Nanobody edits against Cx9C motif-containing protein 4

The target is the fungal mitochondrial Cx9C motif-containing protein 4.

Target sequence: MGLQDDLRTNPPCHPRACAIQDCLTKNNYNEAKCDKLIDALYECCQAFYEKNGEQAKTVSCPKPDLLRLKIKQRKEGQ

The binder is a nanobody (VHH) of 123 residues.

Starting sequence: EVQLLESGGGEVQPGGSLRLSCAASGFTVILAVLSWYRQAPGKQREWVSTIYLFDNTQYAESVKGRFTISRDNAKNTLYLQMSSLRAEDTAVYYCAKIKTHSYEPTVDSAQYWGQGTLVTVKP

The two are predicted to dock like this:
Amino acid sequence: MGLQDDLRTNPPCHPRACAIQDCLTKNNYNEAKCDKLIDALYECCQAFYEKNGEQAKTVSCPKPDLLRLKIKQRKEGQ
Amino acid sequence: EVQLLESGGGEVQPGGSLRLSCAASGFTVILAVLSWYRQAPGKQREWVSTIYLFDNTQYAESVKGRFTISRDNAKNTLYLQMSSLRAEDTAVYYCAKIKTHSYEPTVDSAQYWGQGTLVTVKP
């Protein structure tokens, strides 16, 4: 499923949030095993805010300030 | 095995406050979609509030500004802080874990339910 398709869902980016939930359930909520899916969600969320502005909302994404913090923490926390 | 155990219900006067708790086991609350529902006597169960990934929240119009959903990751517990309570808030309150692929706040969205805790707001 491509990025453009995931931006058009209702709510936007919902499939990527669901993928994380599925992965966590399967892996006893070990977030590290789901890192690629978490990064994929953040990619969708960045594109969502770039396209729609930072006042736009989707329940699938962190708010813009939190998104930036989470991306920074992942780069620094390995 | 997923379990959800509500507590904190009781009797209050109109305008009063209560905090409901829902202790979760079998999963972690930090990355789950969790909701509160309520059911008044003789009525259908209705959605109250949902908390999503990253603490995005939604509320039914009837409770906006009066109820706050939150979670404490260290205690693996979901909360509903209720204030400015009214007689029409009298109901059994249930916490629920929402199905992974559900977005809409309907009864069919819930995968697992707690046992419920009674809130009575006296006339």

The site on the target combines helical residues, including His14, Ala17, Cys18, Ile20, Gln21, Glu31, Leu41 and Tyr42, with loop residues at Tyr29 and from Thr58 to Lys63. Numbering runs sequentially along each chain and follows no antibody scheme. All structures and binding outcomes here are computed from modelled interfaces rather than measured. Each round makes one binder edit to the current lead, the best design so far.

1. Q: Binder Phe54, in CDR2, rests against target Leu41, Tyr42, Cys61 and Pro62. If the starting design acquires F54M, which way does predicted binding move? A: Downward, most likely, so Phe54 stays. The variant cannot be placed reliably on the target. A flexible methionine may fill this largely nonpolar patch less well than a flat ring.

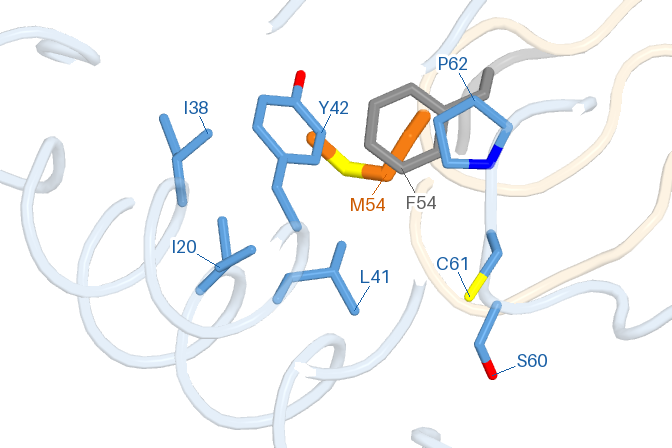
F54M near target Leu41, Tyr42, Cys61 and Pro62, with the old side chain gray, the new one orange and target residues blue. The close-ups each come from a single predicted structure, whose polar contacts are dashed; the text goes by what most predictions agree on, which may be fewer bonds.

2. Q: Binder Leu53, in CDR2, touches target Ala17. True or false: L53M would boost predicted affinity. A: True, it goes up, and this variant becomes the current lead. Met53 keeps Ala17 and adds target Ile20 and Gln21, suggesting that its longer reach covers more of the helix.

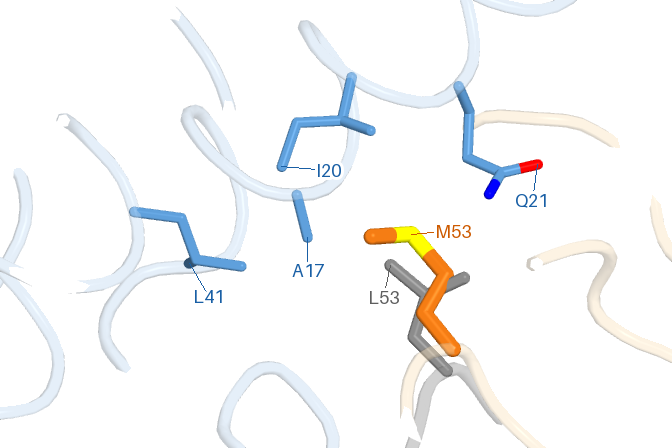
L53M beside target Ala17, Ile20, Gln21 and Leu41.

3. Q: Binder Tyr52, in CDR2, lies against target Val59. After Y52W, how well is the binder expected to bind? A: Probably better than before, and the edit is kept. Trp52 meets the same valine, so the contacts alone do not explain the gain. A more hydrophobic ring may suit that nonpolar partner.

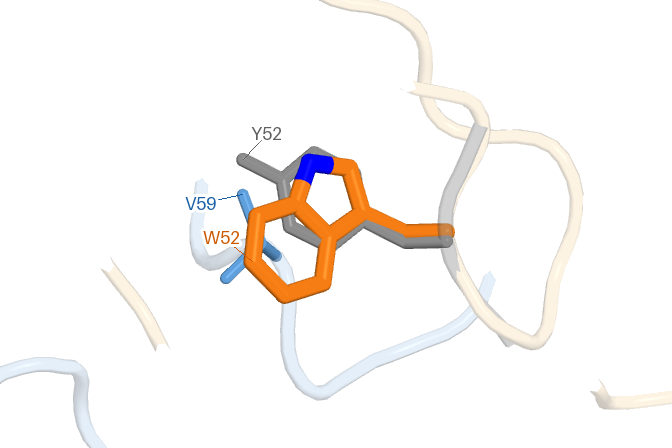
Y52W beside target Val59.

4. Q: Binder Thr100, in CDR3, contacts target Gln21. If the current lead acquires T100G, where does predicted binding go? A: Probably nowhere; it stays flat, and Thr100 remains. Gly100 only grazes target His14 and Cys18, while binder Ala32 and Val33 settle against target Tyr29 and Gln21, respectively. Either threonine contributes little or these shifts offset its loss.

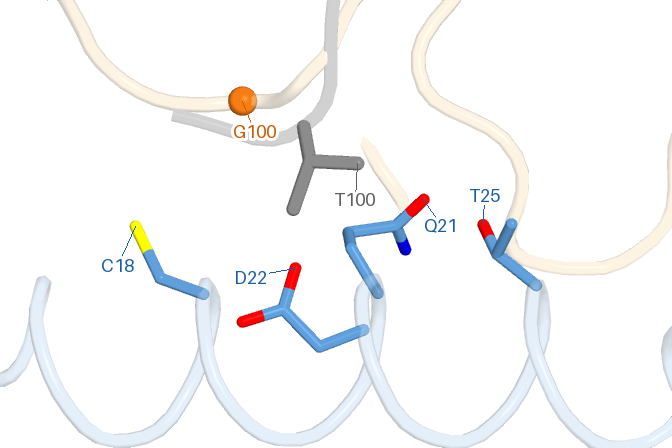
T100G with target Cys18, Gln21, Asp22 and Thr25.

5. Q: Binder Tyr103, in CDR3, sits against target Pro11 and His14. True or false: Y103I would raise predicted affinity. A: False; it stays level, and the edit is set aside. Ile103 touches the same residues, so an aromatic ring seems unnecessary here.

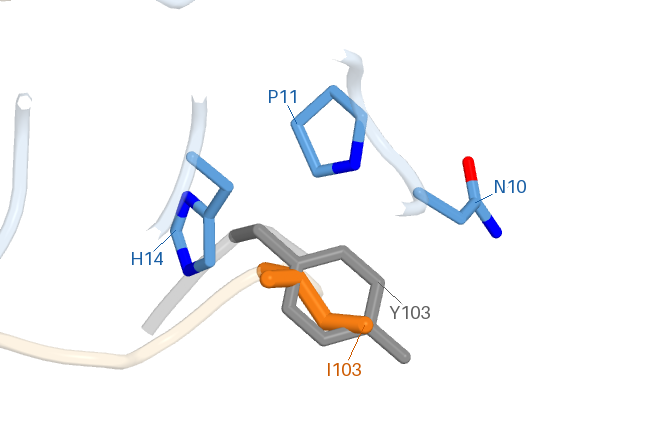
Y103I near target Asn10, Pro11 and His14.

6. Q: Binder Met53 spans target Ala17, Ile20 and Gln21. After M53L, how well is the binder expected to bind? A: Probably less well than before, so Met53 stays. Leucine reaches only Ala17, and binder Thr100 also loses target Gln21. Although contacts appear elsewhere, the result agrees with round 2: reach along this helix seems to matter.

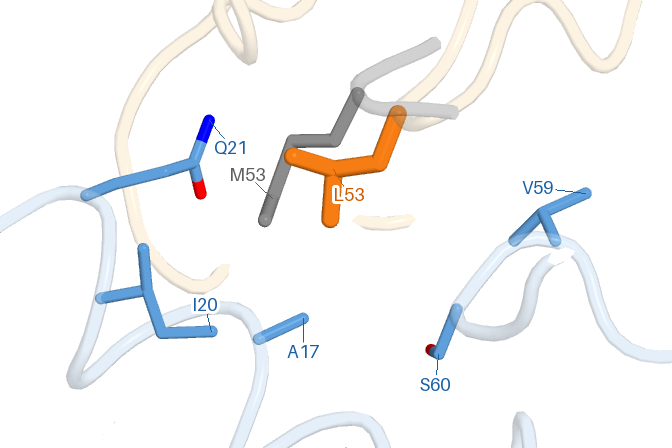
M53L with target Ala17, Ile20 and Gln21.

7. Q: Binder Val33, in CDR1, only brushes target Gln21. Supposing the current lead takes on V33I, which way does predicted binding move? A: Probably neither way, and Val33 is retained. Ile33 makes fuller contact with Gln21, but an extra carbon against this polar residue apparently adds little.

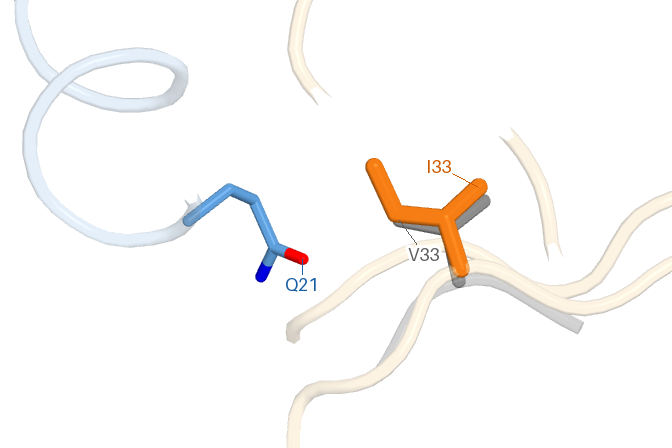
V33I beside target Gln21.

8. Q: Binder Phe54 sets its ring among target Leu41, Tyr42, Cys61 and Pro62. True or false: F54V would boost predicted affinity. A: False; it falls steeply, and the edit is dropped. No dependable bound arrangement emerges. The short, branched valine is hydrophobic but probably cannot bridge the target's helix and loop as the ring does.

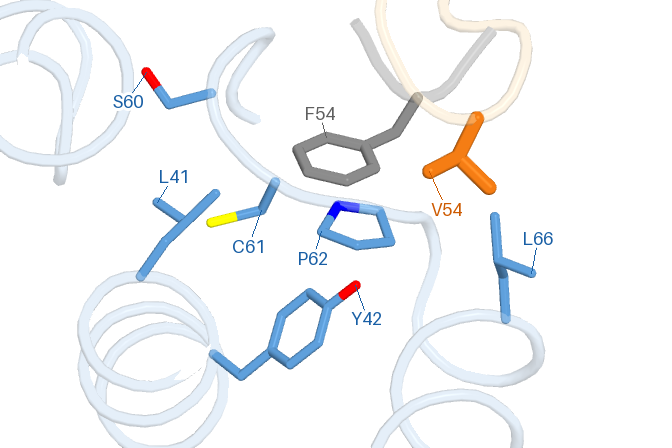
F54V laid onto the earlier design's pose, with target Leu41, Tyr42, Cys61 and Pro62.

9. Q: Binder Tyr103 leans on target Pro11 and His14. After Y103N, how well is the binder expected to bind? A: Probably about as well as before, so tyrosine stays. Asn103 hydrogen-bonds to the backbone of target Asn10, and binder His101 gains a backbone hydrogen bond with target His14. These polar contacts may balance the lost packing, or the position may matter little.

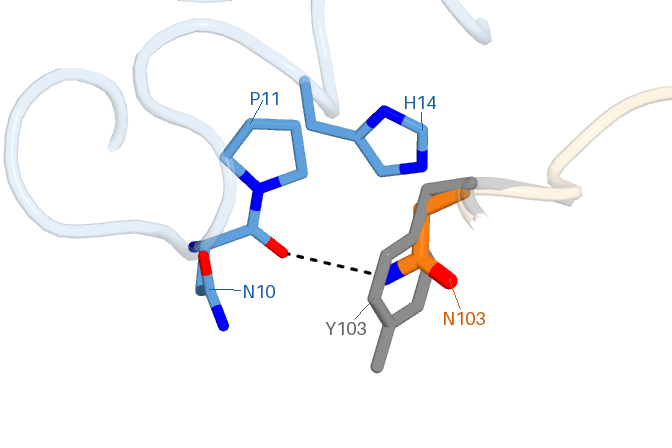
Y103N near target Asn10, Pro11 and His14.

10. Q: Binder Val33 makes only glancing contact with target Gln21. If the current lead acquires V33A, which way does predicted binding move? A: Sharply downward, most likely, so Val33 stays. The modelled complex is too uncertain to assign contacts. Valine's faint touch does not explain so large a loss; its bulk, which isoleucine also supplies, may support the nanobody's own binding loops.

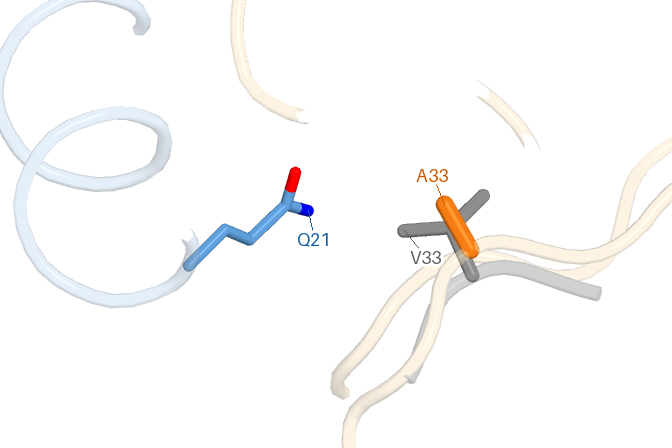
V33A beside target Gln21.

11. Q: Binder Phe54 contacts target Leu41 and Tyr42 on a helix and Cys61 and Pro62 on a loop. True or false: F54N would raise predicted affinity. A: False; it drops a long way, and Phe54 is retained. The variant has no trustworthy placement. A small polar amide presumably suits this patch poorly, and all three replacements point to a need for the ring's size and shape.

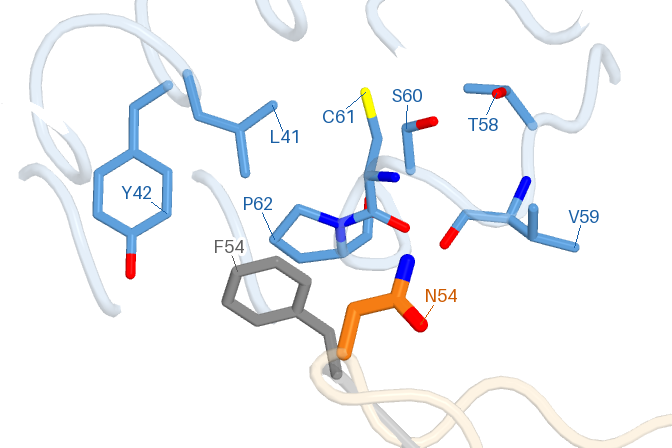
F54N laid onto the earlier design's pose, with target Leu41, Tyr42, Cys61 and Pro62.

12. Q: Binder Thr100 rests on target Gln21. After T100L, how well is the binder expected to bind? A: Probably better than before, and the edit joins the current lead. Leu100 covers target His14, Ala17, Cys18 and Gln21, and binder Trp52 now reaches His14 too. Broader packing across the helix face seems to outweigh losses that include the hydrogen bond from binder His101 to target Asp22.

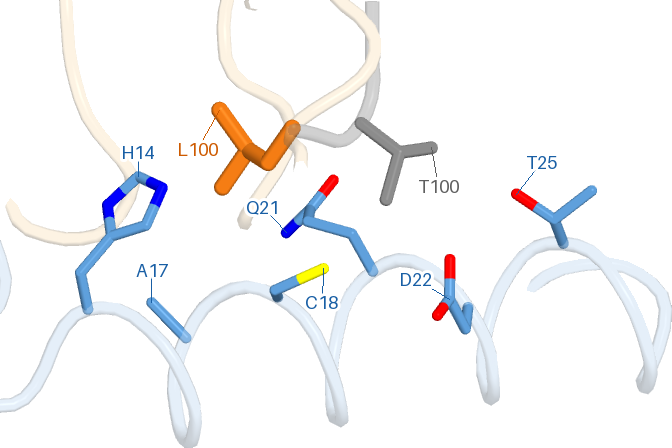
T100L with target His14, Ala17, Cys18 and Gln21.

13. Q: Binder Asn56, in CDR2, touches target Val59 and hydrogen-bonds to target Lys63 and the backbone of Val59 and Cys61. If the current lead takes on N56Q, where does predicted binding go? A: Probably nowhere, so Asn56 remains. Gln56 keeps the Cys61 bond and lies against Val59 and Lys63, perhaps trading hydrogen bonds for packing of similar worth.

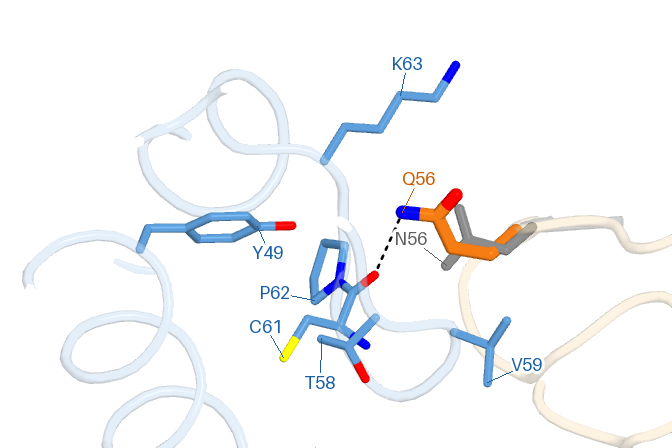
N56Q near target Val59, Cys61 and Lys63.

14. Q: Binder Ile30, in CDR1, scarcely reaches target Glu31. True or false: I30K would boost predicted affinity. A: True, it rises, and the edit is carried forward. Lys30 forms a salt bridge with Glu31. Pairing opposite charges probably explains the gain, even though binder Asn56 loses its hydrogen bond to target Lys63.

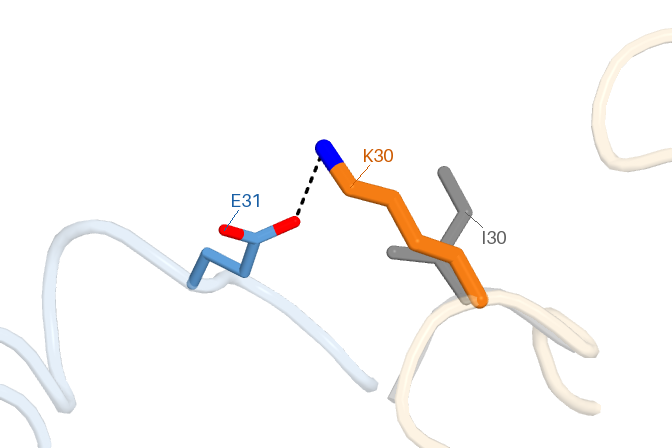
I30K beside target Glu31.

15. Q: Binder Trp52 contacts target His14 and Val59. After W52F, how well is the binder expected to bind? A: Probably about as well as before, and Trp52 stays. Phe52 keeps Val59 but loses His14. Read alongside round 3, this suggests that ring size matters little and tyrosine's hydroxyl may be the drawback, though the surrounding design differs between the rounds.

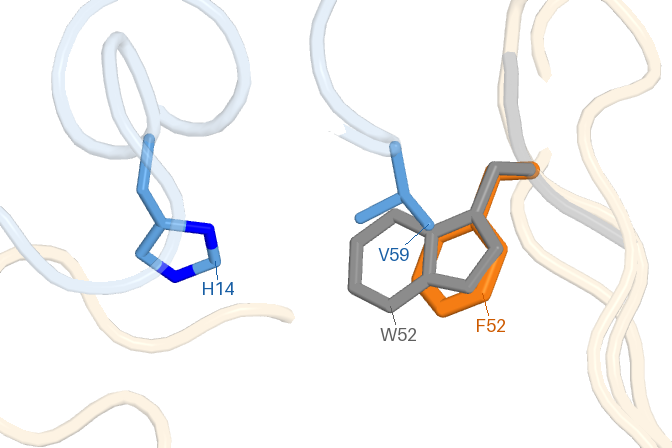
W52F with target His14 and Val59.

16. Q: Binder Pro105, in CDR3, sits against target Asn10, Pro11 and His14. If the current lead acquires P105G, which way does predicted binding move? A: Upward, most likely, and the edit is kept. Gly105 has no consistent contact with the target, while binder Thr28 picks up target Tyr29. The contacts give no clear explanation; removing proline's backbone constraint may let CDR3 settle more comfortably.

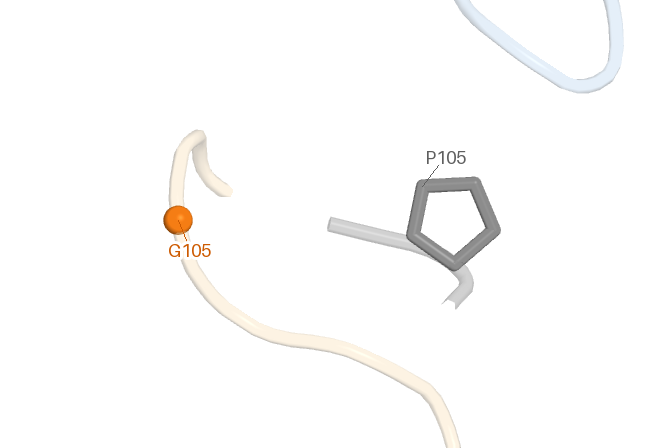
P105G, with the old binder laid onto the new pose and no target residue close enough to draw.

17. Q: Binder Leu100 lies across target His14, Ala17, Cys18 and Gln21. True or false: L100G would raise predicted affinity. A: False; it falls heavily, so Leu100 stays. Gly100 merely skims Cys18, and binder Ser102 loses target Pro15 and Cys18. Glycine probably costs more here than in round 4 because leucine provides packing that threonine lacks.

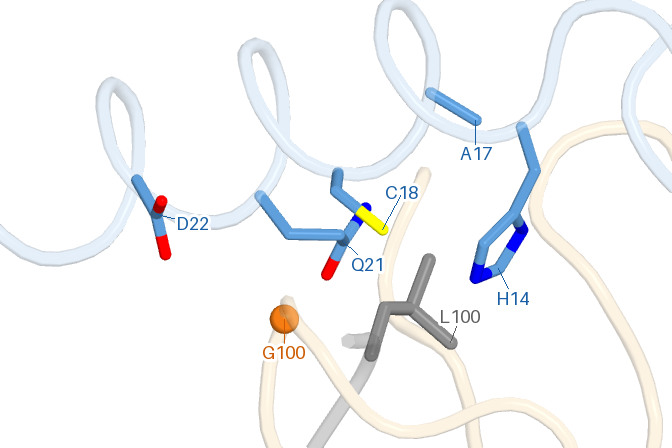
L100G with target His14, Ala17, Cys18 and Gln21.

18. Q: Binder Asn56 touches target Val59 and hydrogen-bonds to the backbone of Val59 and Cys61. After N56E, how well is the binder expected to bind? A: Probably about as well as before, and the edit is set aside. Glu56 lies against target Val59 and Lys63 and forms a salt bridge with the lysine. Losing the backbone bonds may cancel that benefit.

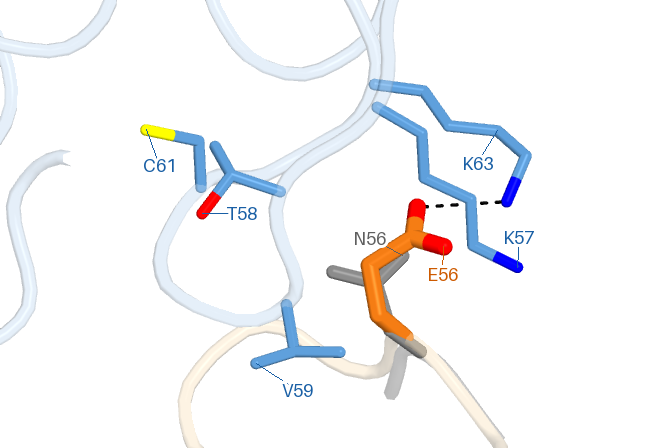
N56E near target Val59, Cys61 and Lys63.

The best design overall is the current lead from round 16, carrying I30K, Y52W, L53M, T100L and P105G. It is predicted to bind far better than the start, and its interface is modelled with confidence.

Final sequence: EVQLLESGGGEVQPGGSLRLSCAASGFTVKLAVLSWYRQAPGKQREWVSTIWMFDNTQYAESVKGRFTISRDNAKNTLYLQMSSLRAEDTAVYYCAKIKLHSYEGTVDSAQYWGQGTLVTVKP

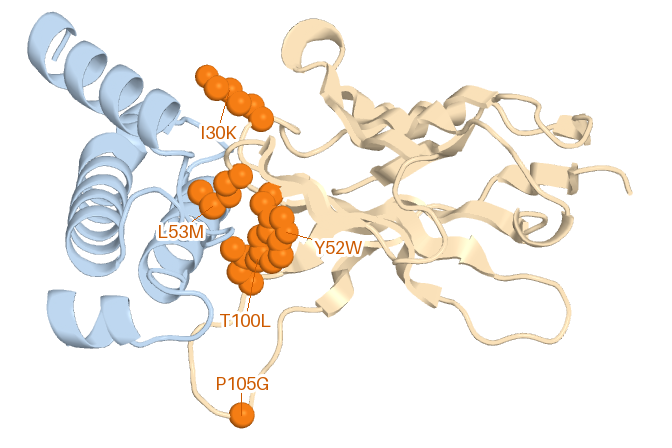
The whole final complex, with the target pale blue, the binder pale orange and side chains that differ from the start as orange spheres.

Against this target, the predictions favor a hydrophobic center on the binder. That means phenylalanine at 54 against target Leu41, Tyr42, Cys61 and Pro62, a long methionine at 53 reaching target Ala17, Ile20 and Gln21, and leucine at 100 across the helix face from target His14 to Gln21. Tryptophan or phenylalanine serves at 52, beside target Val59. Around this center, they favor lysine at 30 opposite target Glu31, valine or isoleucine at 33, and glycine over proline at 105.

Binder positions 56 and 103 tolerate the replacements tried without gaining from them. Binder Phe27, Thr28, Leu31, Gln58, Ser102 and Asp108 also contact the target, but their preferences are untested. The predictions weigh most heavily against valine or asparagine at 54, alanine at 33 and glycine in place of Leu100, and they also disfavor methionine at 54, leucine at 53 and tyrosine at 52.